# Side-chain replacements in a nanobody designed against a STAS/SEC14 domain-containing protein

The target was a STAS/SEC14 domain-containing protein from Hymenobacteraceae.

Target sequence: MLYEDEIVQIQLDRQAAVLQLTFLQTPTLEQFRNGYRLAIDRAVAKNVRLWITDAQKIKAMLPENQVWLKQNMAQLFTSSQLRKFAIVMAPECFVMTNPNKVYEKPTPETENASPIKVHFDKEAAVEWLLTN

Starting nanobody binder, numbered sequentially: QVQLVESGGGSVQPGESLRLSCQASGRLSDFFLVAWYRQAPGKQRELVARIARSGNIYYGDSAWGRFTISRDNTRNTVYLQMTSLNVEDTAVYYCNGLIVDLGNVVRKDEYWGRGTQVTVSS

Backbone model:
Amino acid sequence: MLYEDEIVQIQLDRQAAVLQLTFLQTPTLEQFRNGYRLAIDRAVAKNVRLWITDAQKIKAMLPENQVWLKQNMAQLFTSSQLRKFAIVMAPECFVMTNPNKVYEKPTPETENASPIKVHFDKEAAVEWLLTN
Amino acid sequence: QVQLVESGGGSVQPGESLRLSCQASGRLSDFFLVAWYRQAPGKQRELVARIARSGNIYYGDSAWGRFTISRDNTRNTVYLQMTSLNVEDTAVYYCNGLIVDLGNVVRKDEYWGRGTQVTVSS
Repeated sequence: MLYEDEIVQIQLDRQAAVLQLTFLQTPTLEQFRNGYRLAIDRAVAKNVRLWITDAQKIKAMLPENQVWLKQNMAQLFTSSQLRKFAIVMAPECFVMTNPNKVYEKPTPETENASPIKVHFDKEAAVEWLLTN
Repeated sequence: QVQLVESGGGSVQPGESLRLSCQASGRLSDFFLVAWYRQAPGKQRELVARIARSGNIYYGDSAWGRFTISRDNTRNTVYLQMTSLNVEDTAVYYCNGLIVDLGNVVRKDEYWGRGTQVTVSS
């Protein structure tokens, strides 16, 4: 366990270089960003290649945080060893946001090519993350 | 105690077929991924084929169009059907299985069989 508080858990698999960020409840704007900053710092320090965020307990995703996250993940892909990022969301949370502005909708073309993927099922997310 | 045991290897002539078996000592459905890898002398181990618990299948370039992976959960066995074999397919073939804790994906265990030799010679 690399970090834990009331809002997030951050865990790292040493051998596979997998990081899991888990949101334990719906965060505020700053709690969301702080959780990601803590995870980003650890991902860089440990040369993490694979990242999964378990956001299934988040009941509402603020649009400005979605933009902030996209920007920070784009930066992280260019400045670190990160190769794939998966986020698992409750389906109702995804619909309540504007996926065309923040997250690309999954399609056969973008699903296979994009290093960032939104999933509604953790098993599917893990399968995508751990396969070529 | 989890084990993966390969069988079905042997010597064949070019153009012939072989079916490899990978039998799990426990429940095959506990494996998140099962894969066949191969390693020829002096070469790096390469992925041949992979089947996920979901049923999704991937074939490496070496297997394209000639090999078929399948699973039989009732026999706890994953098969690799190899057809149109050629000398470049000579290698030790390894079964690989991955068990994943979906609650904490950083906790995963990888298992390897001891391998089975496939030799294709004229």

All structures and outcomes came from computational prediction, and none was measured.

## Trial 1

Replacing binder Ser54 with Asp, Asn56 with Leu and Val106 with Thr gave a large predicted regression from the incumbent, the starting design. Ser54 and Asn56 in CDR2 had hydrogen-bonded to target Glu127, while Val106 in CDR3 had rested against target Gln11, Leu12, Asp13 and Val18. The variant could not be placed reliably. Asp may have repelled Glu127, and a Leu side chain cannot hydrogen-bond, but no replacement was isolated.

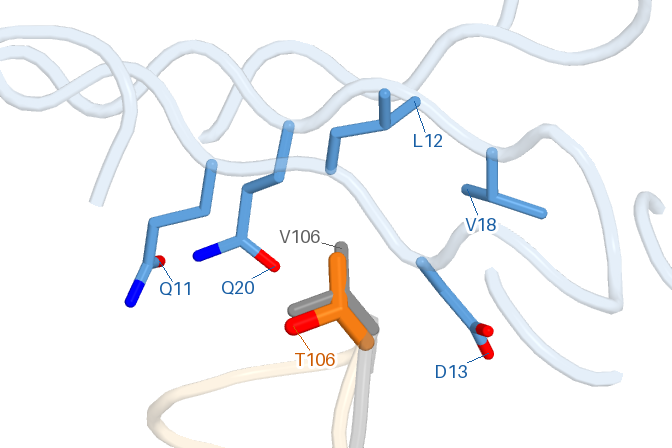
Binder Val106 to Thr, with the old side chain gray, the new one orange, and target Gln11, Leu12, Asp13, Val18 and Gln20 blue. These views use one predicted model apiece and draw its polar contacts as dashes; the text goes by what most predictions agree on, which may be fewer bonds.

## Trial 2

With binder Leu33 to Phe and Leu98 to Tyr, predicted affinity declined steeply from the incumbent. Leu33 in CDR1 had packed against target Thr131, and Leu98 in CDR3 had grazed target Leu130. No dependable complex emerged, possibly because one or both aromatic rings were too bulky.

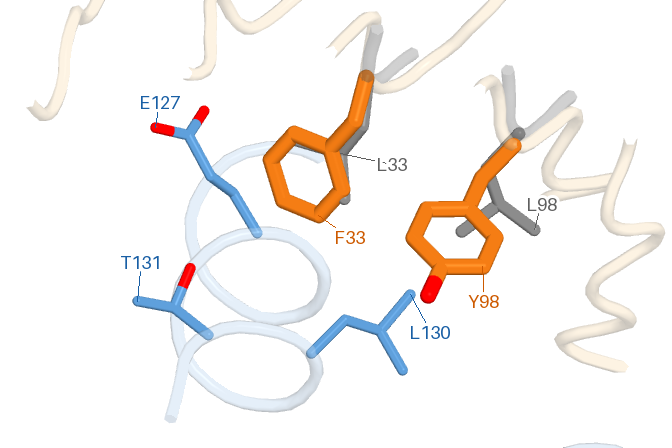
Binder Leu33 to Phe and Leu98 to Tyr, with target Glu127, Leu130 and Thr131.

## Trial 3

When Leu33 to Val was applied to the binder, predicted binding went down sharply. The model no longer settled on a binding mode. The shorter, β-branched Val may have been unable to reproduce the fit of Leu against target Thr131.

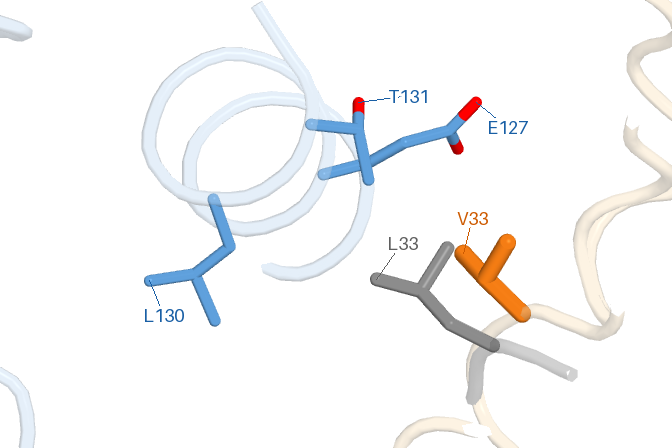
Binder Leu33 to Val, near target Glu127, Leu130 and Thr131.

## Trial 4

Next to the incumbent, the variant carrying Leu102 to Gln, Gly103 to Trp and Asn104 to Thr in CDR3 was predicted to bind far worse. Leu102 had packed against target Glu123 and Val126 and made a backbone hydrogen bond to Lys122, whereas binder Gly103 and Asn104 had only brushed the target. The variant's placement was uncertain. Lost hydrophobic packing or crowding by Trp could have been responsible.

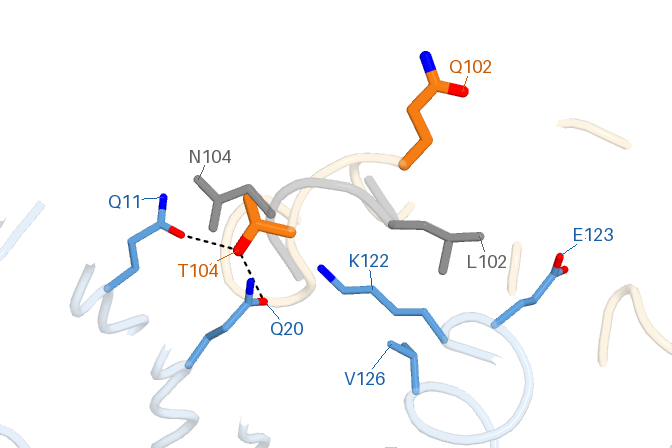
Binder Leu102 to Gln and Asn104 to Thr, with target Gln11, Gln20, Lys122, Glu123 and Val126.

## Trial 5

Following binder Ser54 to Ala, predicted binding was greatly reduced. Ala lacks the hydroxyl with which Ser could hydrogen-bond to target Glu127, and the variant had no reliable docked position. So large an effect from so small a change suggested that this contact anchored CDR2.

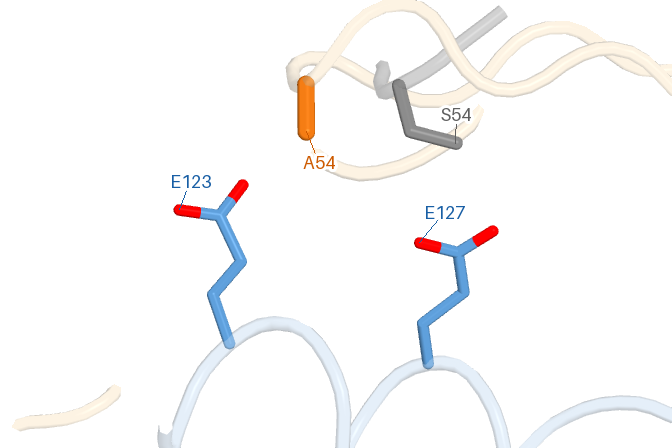
Binder Ser54 to Ala, beside target Glu123 and Glu127.

## Trial 6

Ser54 to Ala together with Val105 to Leu was predicted to make the nanobody a much looser binder than the incumbent. Val105 in CDR3 had lain against target Gln20 and Val126, but the new contacts could not be assigned. Because Ala54 alone had already caused a large drop, the effect of Leu105 remained unknown.

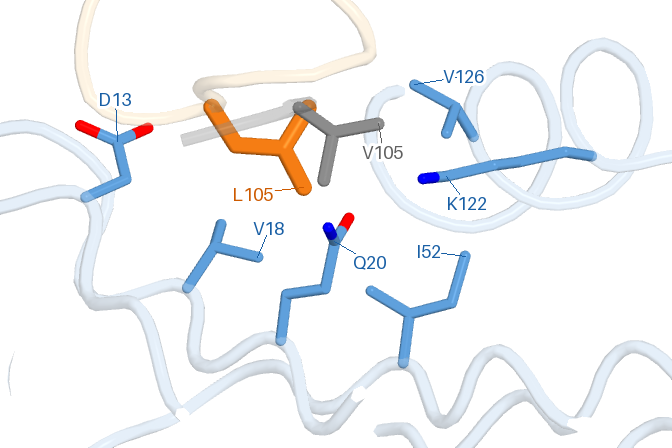
Binder Val105 to Leu, among target Asp13, Val18, Gln20, Ile52, Lys122 and Val126.

## Trial 7

Binder Arg53 to Ser and Val100 to Ala produced a large computed regression from the incumbent. Arg53 in CDR2 had formed a salt bridge with target Glu123, while Val100 in CDR3 had lightly touched target Val126 and Leu130. The complex became ill defined. Loss of the charge pair was a plausible cause, although the replacements were not separated.

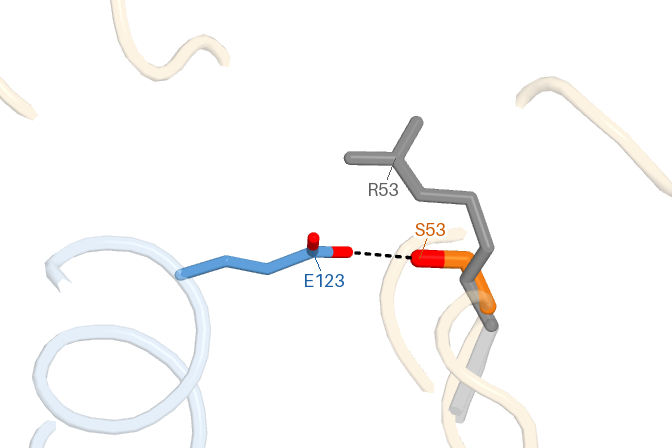
Binder Arg53 to Ser, with target Glu123.

## Trial 8

With binder Gly103 to Pro and Lys108 to Arg in CDR3, predicted affinity improved, and the variant became the incumbent. Gly103 had only skimmed target Gln20 and Lys122, whereas Pro103 made backbone hydrogen bonds to both. Arg108 kept the salt bridge to target Asp13 but lacked the packing of Lys against Leu130. Pro may have stiffened the loop in a suitable shape, though the gain could be credited only to the pair.

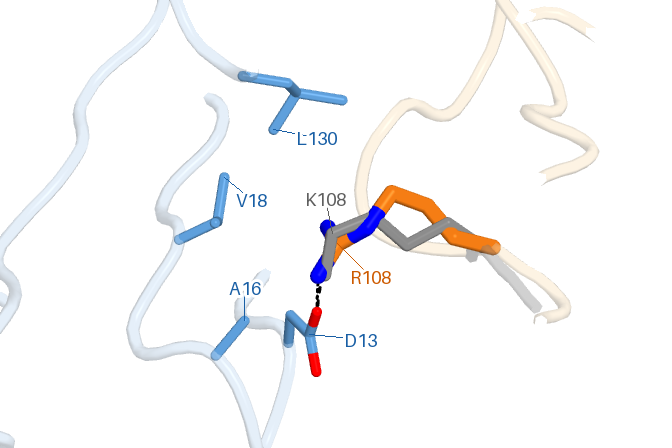
Binder Lys108 to Arg, near target Asp13, Ala16, Val18 and Leu130.

## Trial 9

When Phe32 to Gly and Leu98 to Phe were applied to the new incumbent, predicted binding fell steeply. Phe32 in CDR1 had covered Glu123, Val126 and Glu127 on a target helix, while binder Leu98 had scarcely reached target Leu130. No trustworthy arrangement was found. Stripping the ring from position 32, adding bulk at 98, or both could explain the loss.

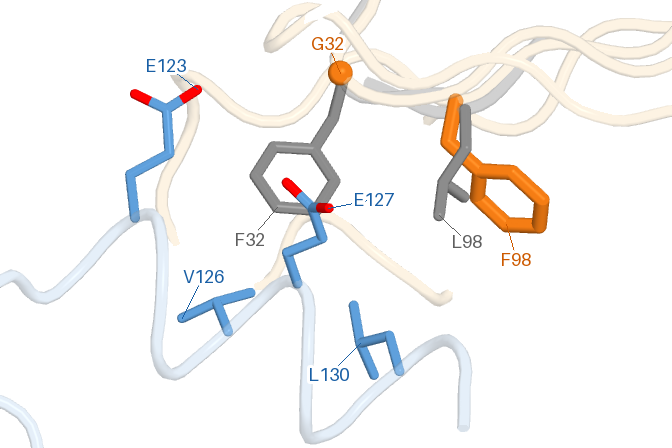
Binder Phe32 to Gly and Leu98 to Phe, laid onto the earlier design's pose, with target Glu123, Val126, Glu127 and Leu130.

## Trial 10

Val105 to Ile was predicted to make the nanobody a tighter binder than the incumbent, and it was carried forward. Ile preserved the backbone hydrogen bond to target Gln20 and the packing against Val126, and also reached Val18 and Ile52 on the target's strands. Its extra carbon probably filled this hydrophobic patch more completely while retaining the β-branching of Val.

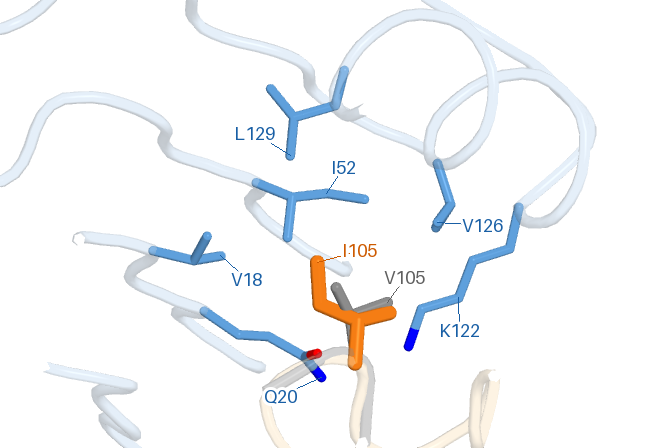
Binder Val105 to Ile, among target Val18, Gln20, Ile52, Lys122, Val126 and Leu129.

## Trial 11

Binder Gly55 to Leu gave essentially no predicted change from the incumbent and was not kept. Neither residue made a lasting target contact from this CDR2 position. Elsewhere, binder Asn104 gained packing against target Gln11 without evident benefit.

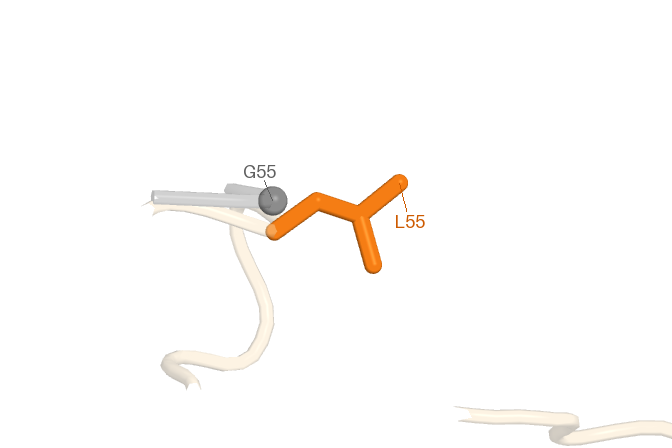
Binder Gly55 to Leu, with no target residue close enough to be drawn.

## Trial 12

Next to the incumbent, the variant with Ser54 to Thr, Val100 to His and Arg108 to Lys was predicted to bind far worse. The original residues had supplied, respectively, a hydrogen bond to target Glu127, faint contact with Val126 and Leu130, and a salt bridge to Asp13. The new interface was too uncertain to interpret. Thr retained a hydroxyl and Lys a positive charge, so altered shape or the larger, polar His may have mattered.

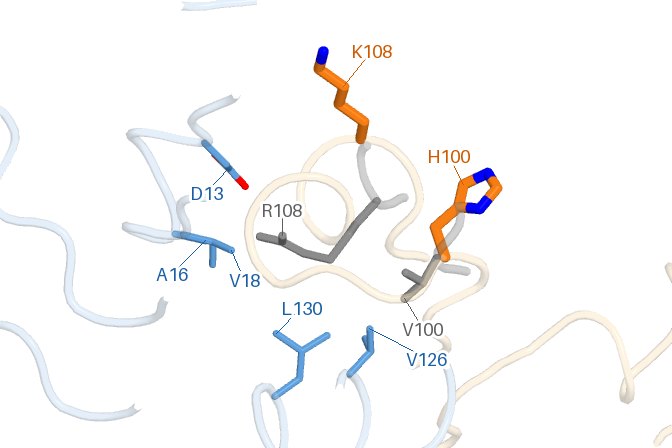
Binder Arg108 to Lys and Val100 to His, laid onto the earlier design's pose, with target Asp13, Ala16, Val18, Val126 and Leu130.

## Trial 13

Following binder Ser54 to Lys and Asn104 to Thr, predicted binding was greatly reduced. Lys54 gave up the hydrogen bond to target Glu127 for a salt bridge with Asp121 and packing against Glu123. Thr104 merely rested against target Gln11, to which Asn had hydrogen-bonded. The new salt bridge apparently did not compensate, although either replacement could have driven the decline.

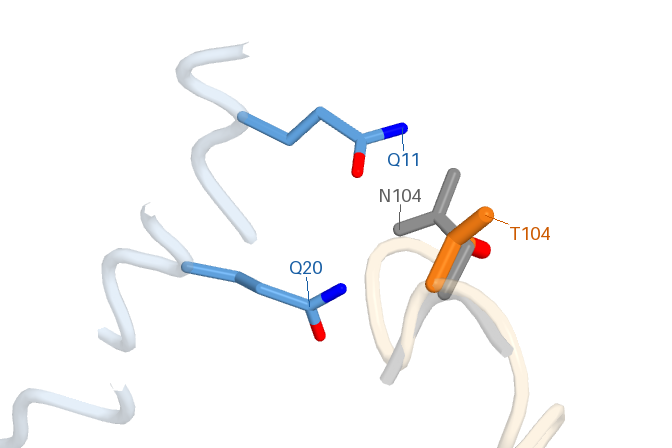
Binder Asn104 to Thr, beside target Gln11 and Gln20.

## Trial 14

Pro103 to Leu was predicted to make the nanobody a looser binder than the incumbent. Leu kept the backbone hydrogen bond to target Gln20 but lost that to Lys122, while binder Asn104 gained packing against target Gln11. This supported the inference that the Pro ring helped by positioning the backbone.

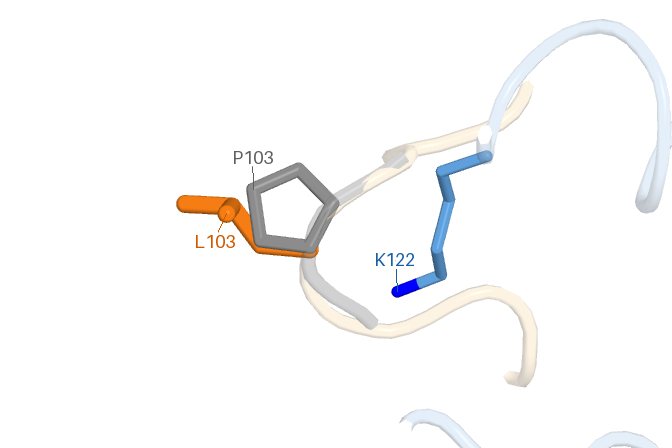
Binder Pro103 to Leu, with target Lys122.

## Trial 15

Binder Ser29 to Asp, Arg50 to Lys and Ser54 to Arg gave a predicted improvement on the incumbent, and all were carried forward. Arg54 exchanged the hydrogen bond to target Glu127 for a salt bridge and packed against Glu123 and Ala124. In CDR2, Arg50 had packed against target Thr131 and hydrogen-bonded to its backbone, whereas Lys50 only grazed Leu130 and Thr131. Position 29 in CDR1 had no persistent contact before or after.

Binder Tyr58 also gained a hydrogen bond to target Glu127 and packing against Glu127 and Thr131. Fuller engagement of Glu127 probably contributed, but no single replacement could be credited.

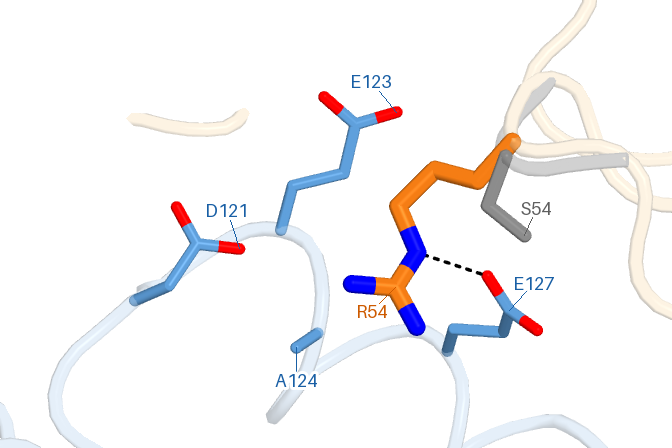
Binder Ser54 to Arg, near target Asp121, Glu123, Ala124 and Glu127.

## Trial 16

With binder Lys50 to Phe, predicted affinity declined sharply from the incumbent. Phe packed against target Thr131, which Lys had only brushed, but binder Leu33 lost its contact there. Binder Tyr58 left target Glu127 and hydrogen-bonded to the backbone of Asn132 instead. The rigid ring appeared to disturb its neighbours in a way that flexible Lys did not.

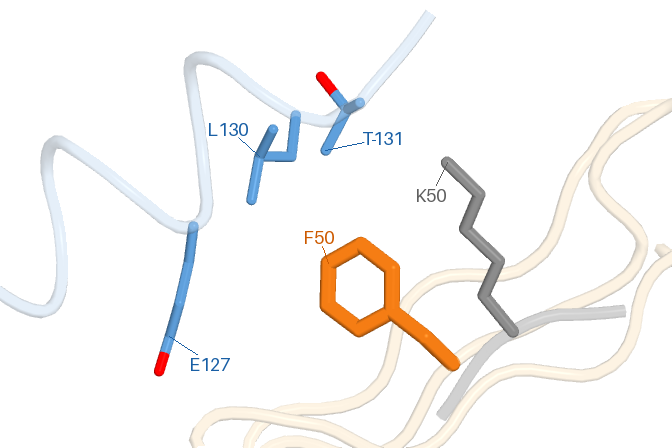
Binder Lys50 to Phe, with target Glu127, Leu130 and Thr131.

## Final design and target preferences

The best design was that of trial 15, which was predicted to bind far better than the start. It carried Ser29 to Asp, Arg50 to Lys, Ser54 to Arg, Gly103 to Pro, Val105 to Ile and Lys108 to Arg, and its interface was modelled with confidence.

Final sequence: QVQLVESGGGSVQPGESLRLSCQASGRLDDFFLVAWYRQAPGKQRELVAKIARRGNIYYGDSAWGRFTISRDNTRNTVYLQMTSLNVEDTAVYYCNGLIVDLPNIVRRDEYWGRGTQVTVSS

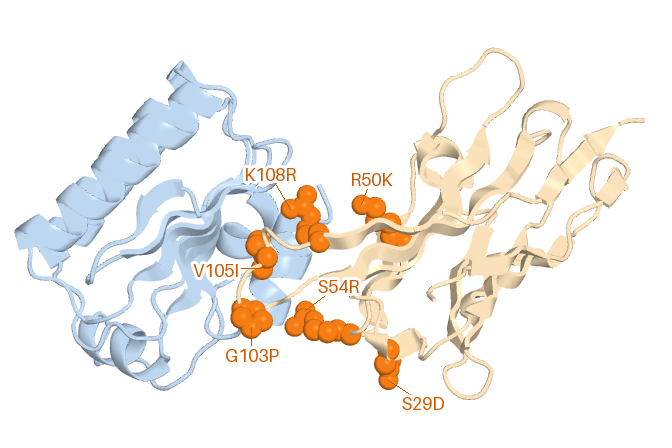
The final complex, with the target pale blue, the binder pale orange and side chains that differ from the start as orange spheres.

Along the target helix bearing Glu123 and Glu127, the predictions favored positive charges and hydrogen-bond donors, supplied by binder Arg53, Arg54, Asn56 and Tyr58. Binder Phe32 and Leu102 added hydrophobic packing on that helix, with Leu33 just beyond it. In CDR3, the favored design combined a constrained Pro103, a polar Asn104 facing target Gln11, branched hydrophobic residues at 105 and 106 (Ile over Val at 105), and a positive residue at 108 opposite target Asp13.

The predictions disfavored losing the link between binder position 54 and target Glu127, shortening binder Leu33 to Val, exchanging Pro103 for Leu, and placing Phe at 50. Aromatic residues at binder position 98 and removal of Phe32, Arg53 or Leu102 also accompanied large predicted losses, although these were tested only alongside other replacements.